# Side-chain replacements in a minibinder for an Aeromonas PilZ protein

The target is a PilZ domain-containing protein from Aeromonas.

Target sequence: MESQTIHSSFTSRKERVDSVFPIGYDSRRHRRFTLAGGGYTVMCEYNGRLLDCIRPMLQVIVRDISIGGAGLLSKKNLAAGRHLLIPSPHTSTLVKARVVYCANDQLFPTLFRIGVKWCQYPSSQLFYEWEMYITKQEKSHFHEQHSQLIAAHL

Starting binder: SEYERFVRENPRRGEVLNALVSLLGSRVLSLTFRPDRTAVFTLRGQPRVVIMDLDEGRARAAVDPADLQ

All structures and outcomes here are computed, and none is measured by experiment.

## Helix 2 along the target's surface

Problem: Does R13H leave the binder gripping the target better or worse than the starting design?

Solution: Worse, the prediction says. Arg13, in the binder's second helix, only grazes the target's Gly37, while histidine settles against it. That closer contact doesn't explain the decline, and Arg13 stays.

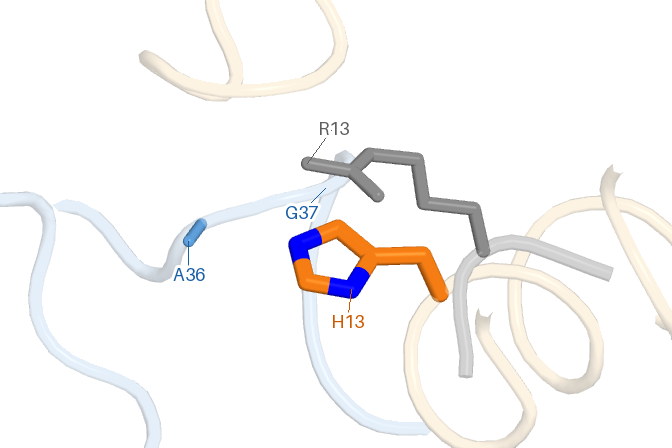
R13H near the target's Ala36 and Gly37, with the old side chain in gray, the new one in orange and target residues in blue. Here and below, any dashes link polar atoms that lie close in one sampled model; the text goes by what most predictions agree on, which may be fewer bonds.

Problem: How does binding shift, if at all, in the mutant with A19L and Q46V?

Solution: Predicted binding hardly shifts. In helix 2, Leu19 keeps alanine's contacts with the target's Thr41 and Ile61 and reaches Gln59, but the binder's Leu23 loses Gln59 and Ile61. In a binder loop, Val46 still touches the target's Pro109 but cannot make glutamine's hydrogen bond to the Leu107 backbone. Another hydrogen bond appears, from the binder's Glu15 to Thr41. Gains and losses may cancel, and neither replacement is kept.

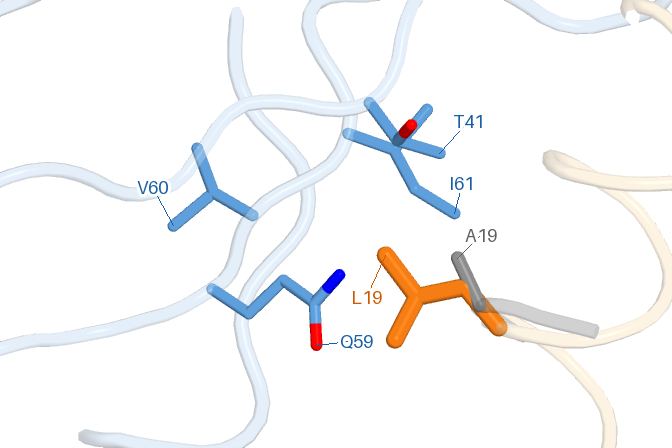
A19L beside the target's Thr41, Gln59, Val60 and Ile61.

Problem: What's the verdict on A19F?

Solution: Unfavorable, with weaker predicted binding. Phenylalanine adds the target's Gln59 and Val60 to alanine's contacts, and the binder's Leu23 again loses Gln59 and Ile61. Since that also happens in the neutral leucine mutant, it can't be the whole story. The rigid ring may simply be too bulky between the helix and the target's strands.

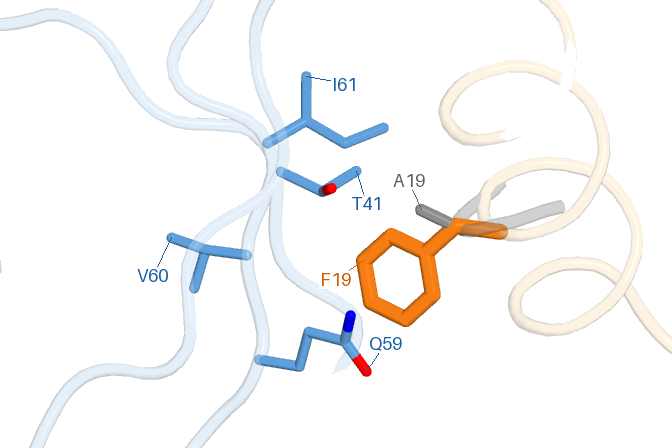
A19F with the target's Thr41, Gln59, Val60 and Ile61.

## Around the target's Phe108

Problem: Relative to the best design so far, still the starting one, would L24R be expected to raise or lower binding?

Solution: Lower it, most likely by a lot. The binder's Leu24, in helix 2, rests against Phe108 and Leu111, hydrophobic residues in a target loop. With arginine, the prediction finds no reliable bound arrangement, plausibly because a charged group is a poor partner for that greasy patch.

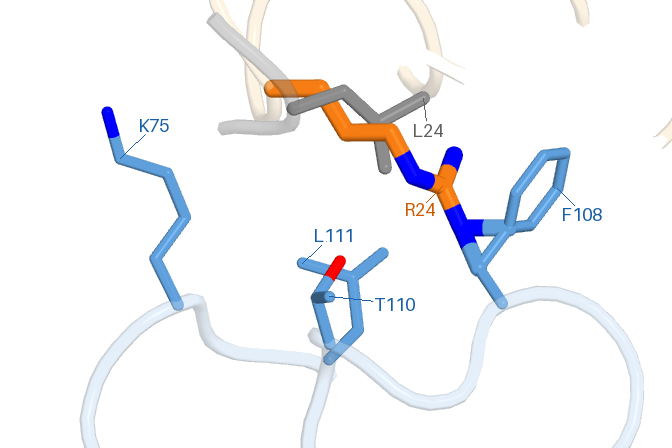
L24R near the target's Lys75, Phe108, Thr110 and Leu111.

Problem: At a best estimate, does L24W strengthen, weaken or preserve binding?

Solution: It weakens binding sharply, by this estimate. Tryptophan is hydrophobic, yet the binder can no longer be placed with confidence. Its broad ring system probably doesn't fit where leucine meets the target's Phe108 and Leu111, so shape seems to matter too.

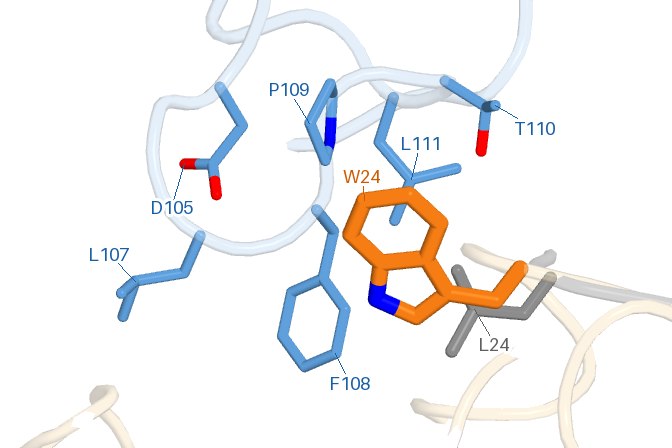
L24W, laid onto the earlier design's pose, beside the target's loop from Asp105 to Leu111.

Problem: Weaker or stronger: the binder with V50W?

Solution: Much weaker, as modelled. Val50, on the binder's third strand, also touches the target's Phe108, and the mutant yields no trustworthy complex. A likely reason is that tryptophan fills the space Phe108 needs.

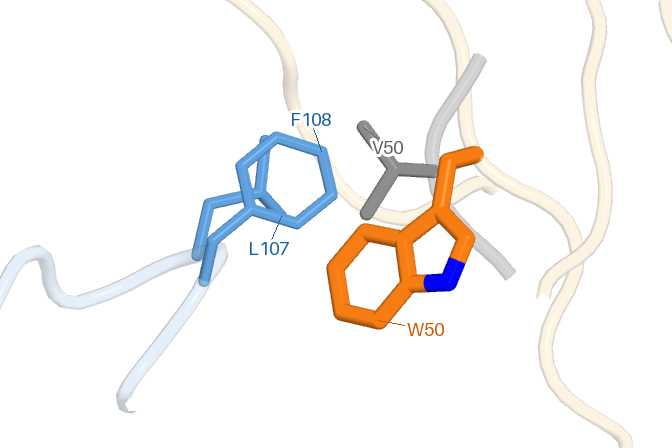
V50W next to the target's Leu107 and Phe108.

Problem: Is binding better or worse with L24K than in the best design so far?

Solution: Far worse, by prediction. Lysine is slimmer than tryptophan and more flexible, but it too leaves the binding mode uncertain. Like arginine, it brings a charge to where the binder's leucine meets the target's Phe108 and Leu111, probably at the cost of a snug nonpolar fit.

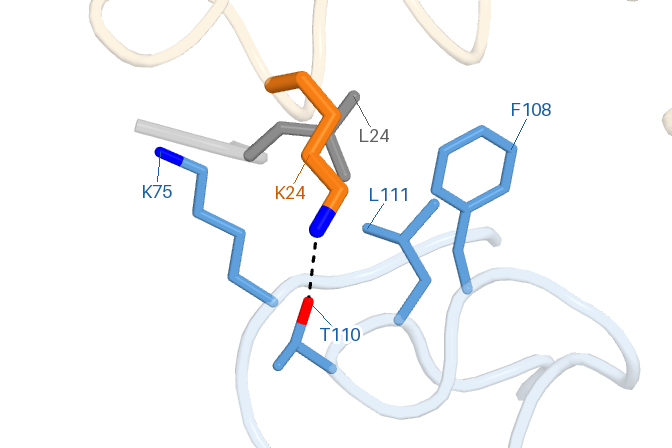
L24K with the target's Lys75, Phe108, Thr110 and Leu111.

Problem: Does binding shift with L20M, and if so, which way?

Solution: Computed binding stays about level. The binder's Leu20, a helical turn before Leu24, lies against the target's Phe108. Methionine holds that contact and extends to Ile61 and Leu73. A flexible nonpolar chain seems acceptable here, but the extra reach brings no clear gain, so leucine stays.

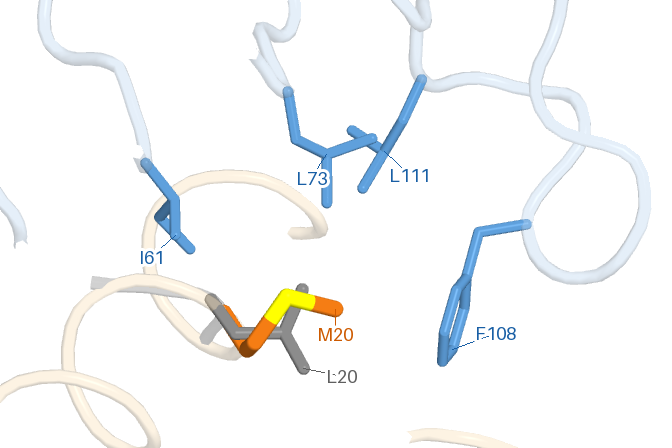
L20M among the target's Ile61, Leu73, Phe108 and Leu111.

## The edges of the interface

Problem: What's the verdict on E15R together with A61L?

Solution: Favorable: predicted binding improves. On the binder's fourth strand, Leu61 makes firm contact with the target's Leu107, which alanine only brushes. In helix 2, position 15 flips from negative to positive but still just skims the target's Thr41. Elsewhere, the binder's Leu43 gains the target's Pro109, its Ala59 gains Phe108, and its Gln46 forms a hydrogen bond to the Gln106 backbone. Neither replacement can be credited separately, and both enter the best design so far.

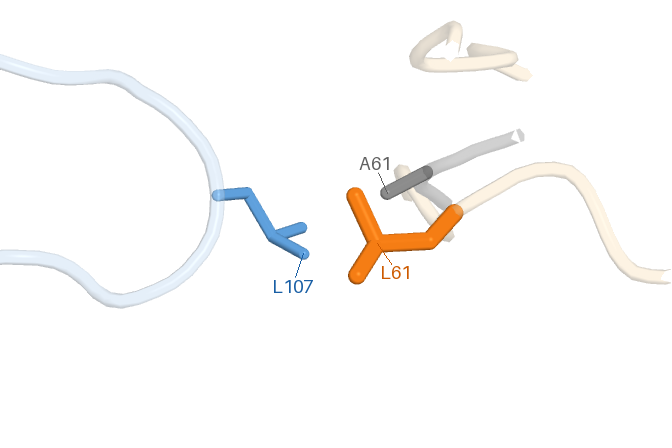
A61L beside the target's Leu107.

Problem: Relative to this new design, would M52Y be expected to raise or lower binding?

Solution: Raise it, most likely. Met52, on the binder's third strand, has no consistent contact with the target, and tyrosine only lightly touches the target's Gly37. So faint a contact explains little, though the ring might help by steadying the binder's own packing. M52Y is carried forward.

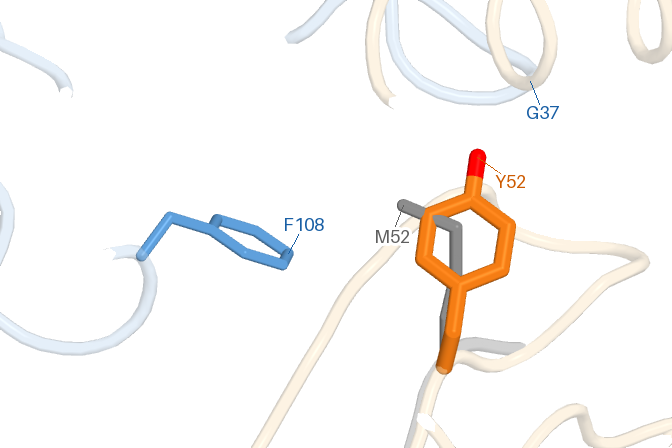
M52Y with the target's Gly37 and Phe108.

Problem: Does L61A, which restores the original alanine, strengthen, weaken or preserve binding?

Solution: It strengthens binding, by this estimate. The binder's position 61 gives up most of its contact with the target's Leu107, but its Val50 now reaches Leu107, its Phe41 meets Phe108, and its Arg13 settles against Gly37. The smaller side chain may let the target's loop sit closer to the binder's sheet. Leucine is evidently unnecessary, at least with Tyr52 present, and the best design so far now carries just E15R and M52Y.

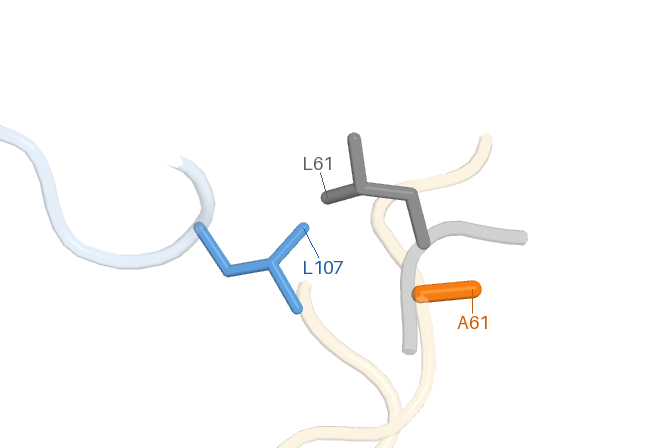
L61A next to the target's Leu107.

Problem: Weaker or stronger: the binder with G57T and R58E?

Solution: Predicted to be far weaker. On the binder's fourth strand, the Gly57 backbone forms a hydrogen bond with the target's Arg63, while Arg58 puts a positive charge near that same arginine. Glutamate looks like a natural way to turn repulsion into attraction, yet no dependable complex emerges. Threonine may disturb a backbone shape that glycine allows, but this mutant can't show which replacement is responsible.

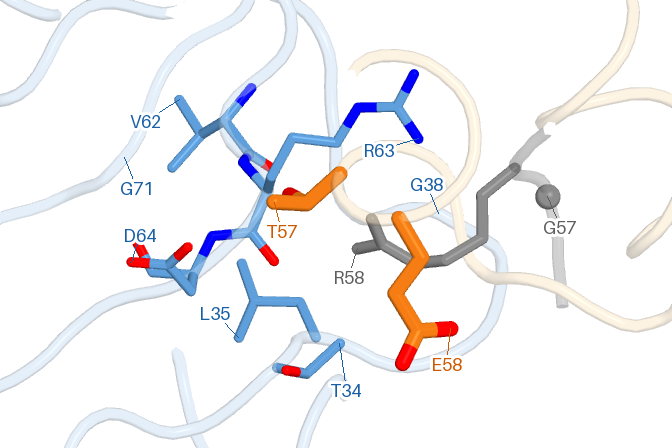
G57T and R58E, laid onto the earlier design's pose, near target residues including Gly38, Val62, Arg63 and Asp64.

## Helix 2 and the binder's sheet

Problem: Do L23I and A59Y together leave binding better or worse than in the best design so far?

Solution: Worse, according to the model. The binder's Leu23 spans the target's Gln59, Ile61, Lys75 and Leu111, and isoleucine trades Ile61 and Lys75 for Leu73 and Ser74. On strand 4, Tyr59 keeps alanine's contacts with the target's Leu107 and Phe108, adds Leu73 and hydrogen-bonds to Asp105. However, the binder's Gln46 loses Pro109, and its Gly57 loses the bond to Arg63. Either replacement could be nudging the binder out of position.

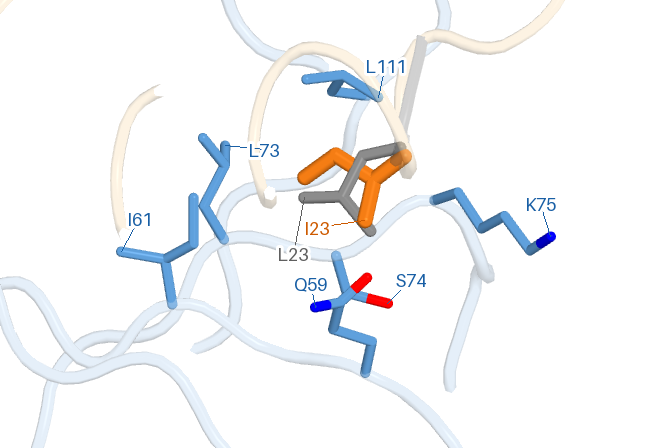
L23I among the target's Gln59, Ile61, Leu73, Ser74, Lys75 and Leu111.

Problem: How does binding shift, if at all, with L24P and R27E?

Solution: It shifts steeply downward in the prediction, and no convincing pose remains. Proline removes the leucine that meets the target's Phe108 and Leu111, and it tends to disrupt helices. Glutamate reverses the charge of the binder's Arg27, a loop residue lying against the target's Thr110. The other mutants at position 24 make proline the likelier cause, but R27E isn't tested alone.

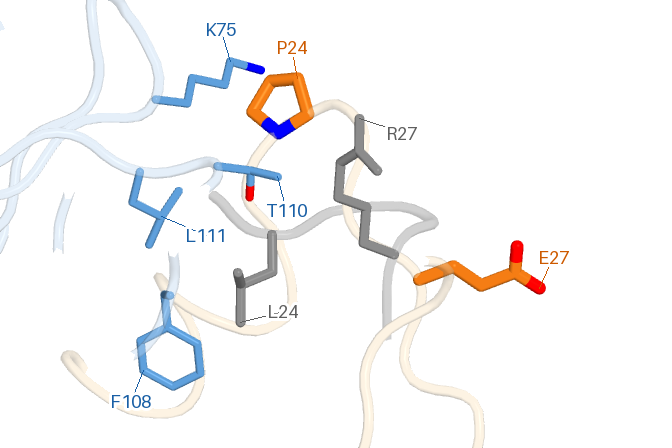
L24P and R27E, laid onto the earlier design's pose, by the target's Lys75, Phe108, Thr110 and Leu111.

Problem: What's the verdict on V50I?

Solution: Neutral, with predicted binding essentially unchanged. Isoleucine touches the target's Leu107 and Phe108 just as valine does, while the binder's Val16 loses Ile61. The site seems to have room for an extra methylene, though not for tryptophan. Valine stays.

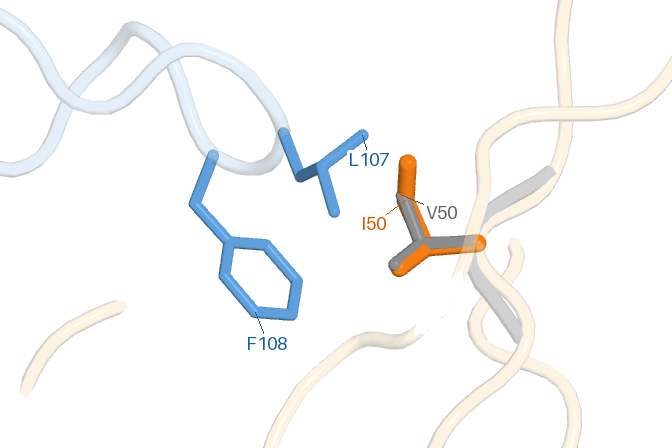
V50I against the target's Leu107 and Phe108.

Problem: Relative to the best design so far, would A19I be expected to raise or lower binding?

Solution: Neither, most likely. Isoleucine adds the target's Gln59 to Thr41 and Ile61, and the binder's Arg15 makes fuller contact with Thr41. In exchange, the binder's Val16 loses Ile61, and its Ser22 loses a hydrogen bond to Gln59. Extra bulk at position 19 again seems to come at its neighbors' expense, and alanine remains.

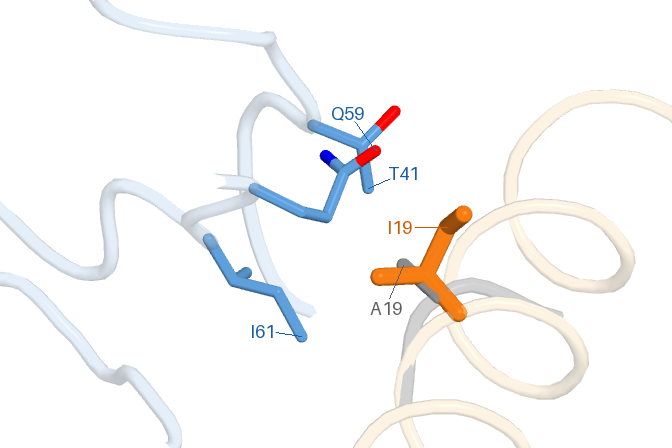
A19I beside the target's Thr41, Gln59 and Ile61.

Problem: At a best estimate, does pairing E2D with R13Q strengthen, weaken or preserve binding?

Solution: It preserves binding, by this estimate. Position 2, in the binder's first helix, has no lasting target contact with either acid. Gln13 touches the target's Gly37 more lightly than arginine does, the binder's Val16 swaps Ile61 for Thr41, and its Arg58 comes against Arg63. Given the histidine result, closeness to Gly37 seems a poor guide at position 13. Neither replacement is kept.

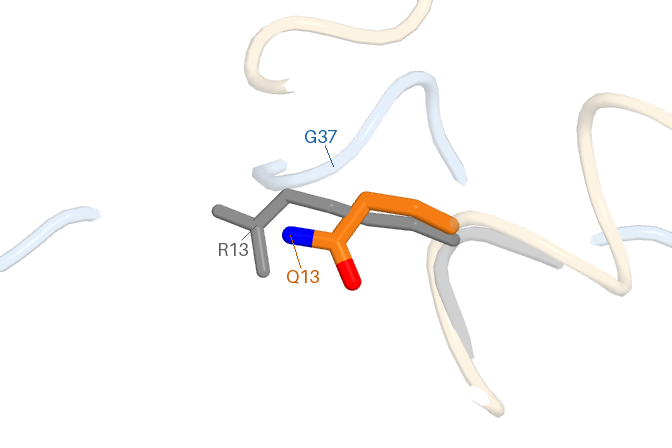
R13Q near the target's Gly37.

Problem: Weaker or stronger: the binder with V16Y and L23W?

Solution: Weaker, as computed. In helix 2, Tyr16 meets the target's Gly38 and Ile61, as valine does. Trp23 keeps leucine's partners, adds Val60, Leu73 and Ser74, and hydrogen-bonds to Gln59. But the binder's Ala19 loses Thr41 and Ile61, and its Arg12 loses a hydrogen bond to the target's Met132 backbone. One or both rings may prop the helix away from the surface.

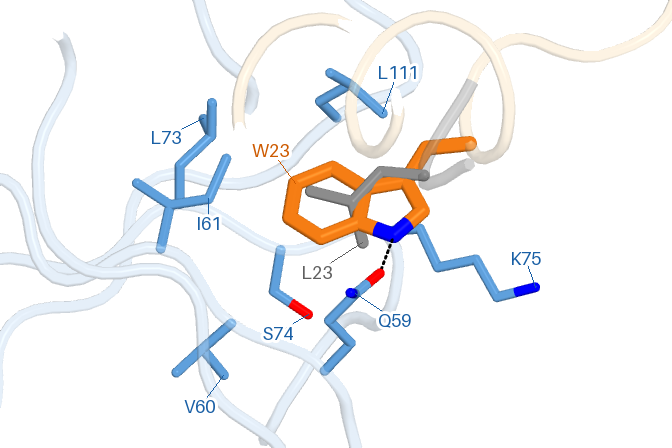
L23W among target residues including Gln59, Ile61, Leu73, Lys75 and Leu111.

Problem: Does L20A leave binding better or worse than in the best design so far?

Solution: Much worse, the prediction says, with no credible placement of the binder. Alanine is probably too short to cover the target's Phe108 as leucine does. Since methionine is tolerated, the binder's position 20 appears to need a sizable nonpolar side chain.

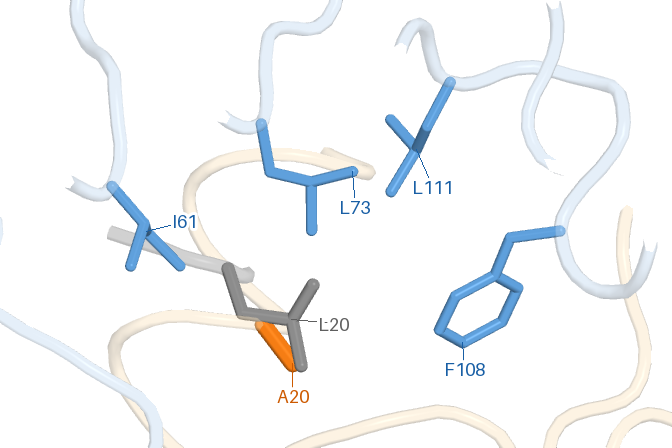
L20A with the target's Ile61, Leu73, Phe108 and Leu111.

## What the target wants from a binder

The best design overall carries E15R and M52Y. Its modelled interface is confident, and it is predicted to bind far better than the starting design, although neither new side chain makes much direct contact.

Final binder: SEYERFVRENPRRGRVLNALVSLLGSRVLSLTFRPDRTAVFTLRGQPRVVIYDLDEGRARAAVDPADLQ

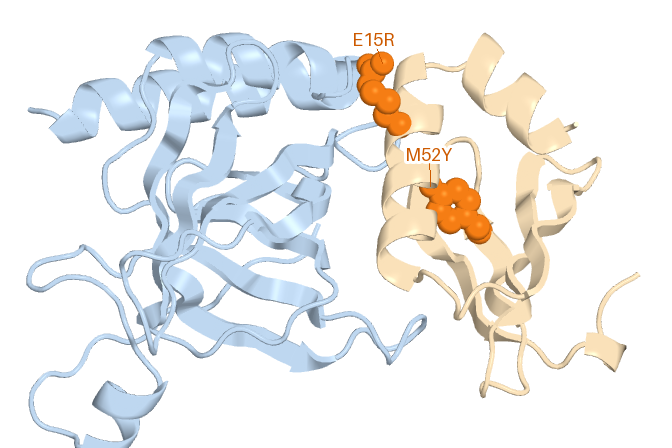
The whole final complex, with the target in pale blue, the binder in pale orange and the side chains that differ from the start as orange spheres.

Above all, the predictions favor a fitted hydrophobic cradle for the target's Phe108 and its neighbors Leu107 and Leu111. The binder supplies it with Leu20, Leu23 and Leu24 from helix 2, and Phe41, Leu43, Val50 and Ala59 from the sheet. Position 24 does best with leucine, position 20 accepts leucine or methionine, and position 50 accepts valine or isoleucine.

Against the target's strands around Ile61, the predictions favor compact nonpolar side chains, as in the binder's Val16, Ala19 and Leu23. At the edges they favor Tyr52 and Ala61, in a design that also has Arg15. The modelled pose includes hydrogen bonds from the binder's Arg12, Ser22, Gln46, Glu56 and Gly57 to the target's Met132, Gln59, Leu107, Gly38 and Arg63, respectively, most of them involving backbone atoms.

The predictions argue against positive charge or tryptophan at binder position 24, alanine at 20, tryptophan at 50, phenylalanine at 19 and histidine at 13. They also disfavor the pairs G57T with R58E, L24P with R27E, L23I with A59Y, and V16Y with L23W. On this target, they reward a close fit around Phe108 more than side chains that simply touch more residues.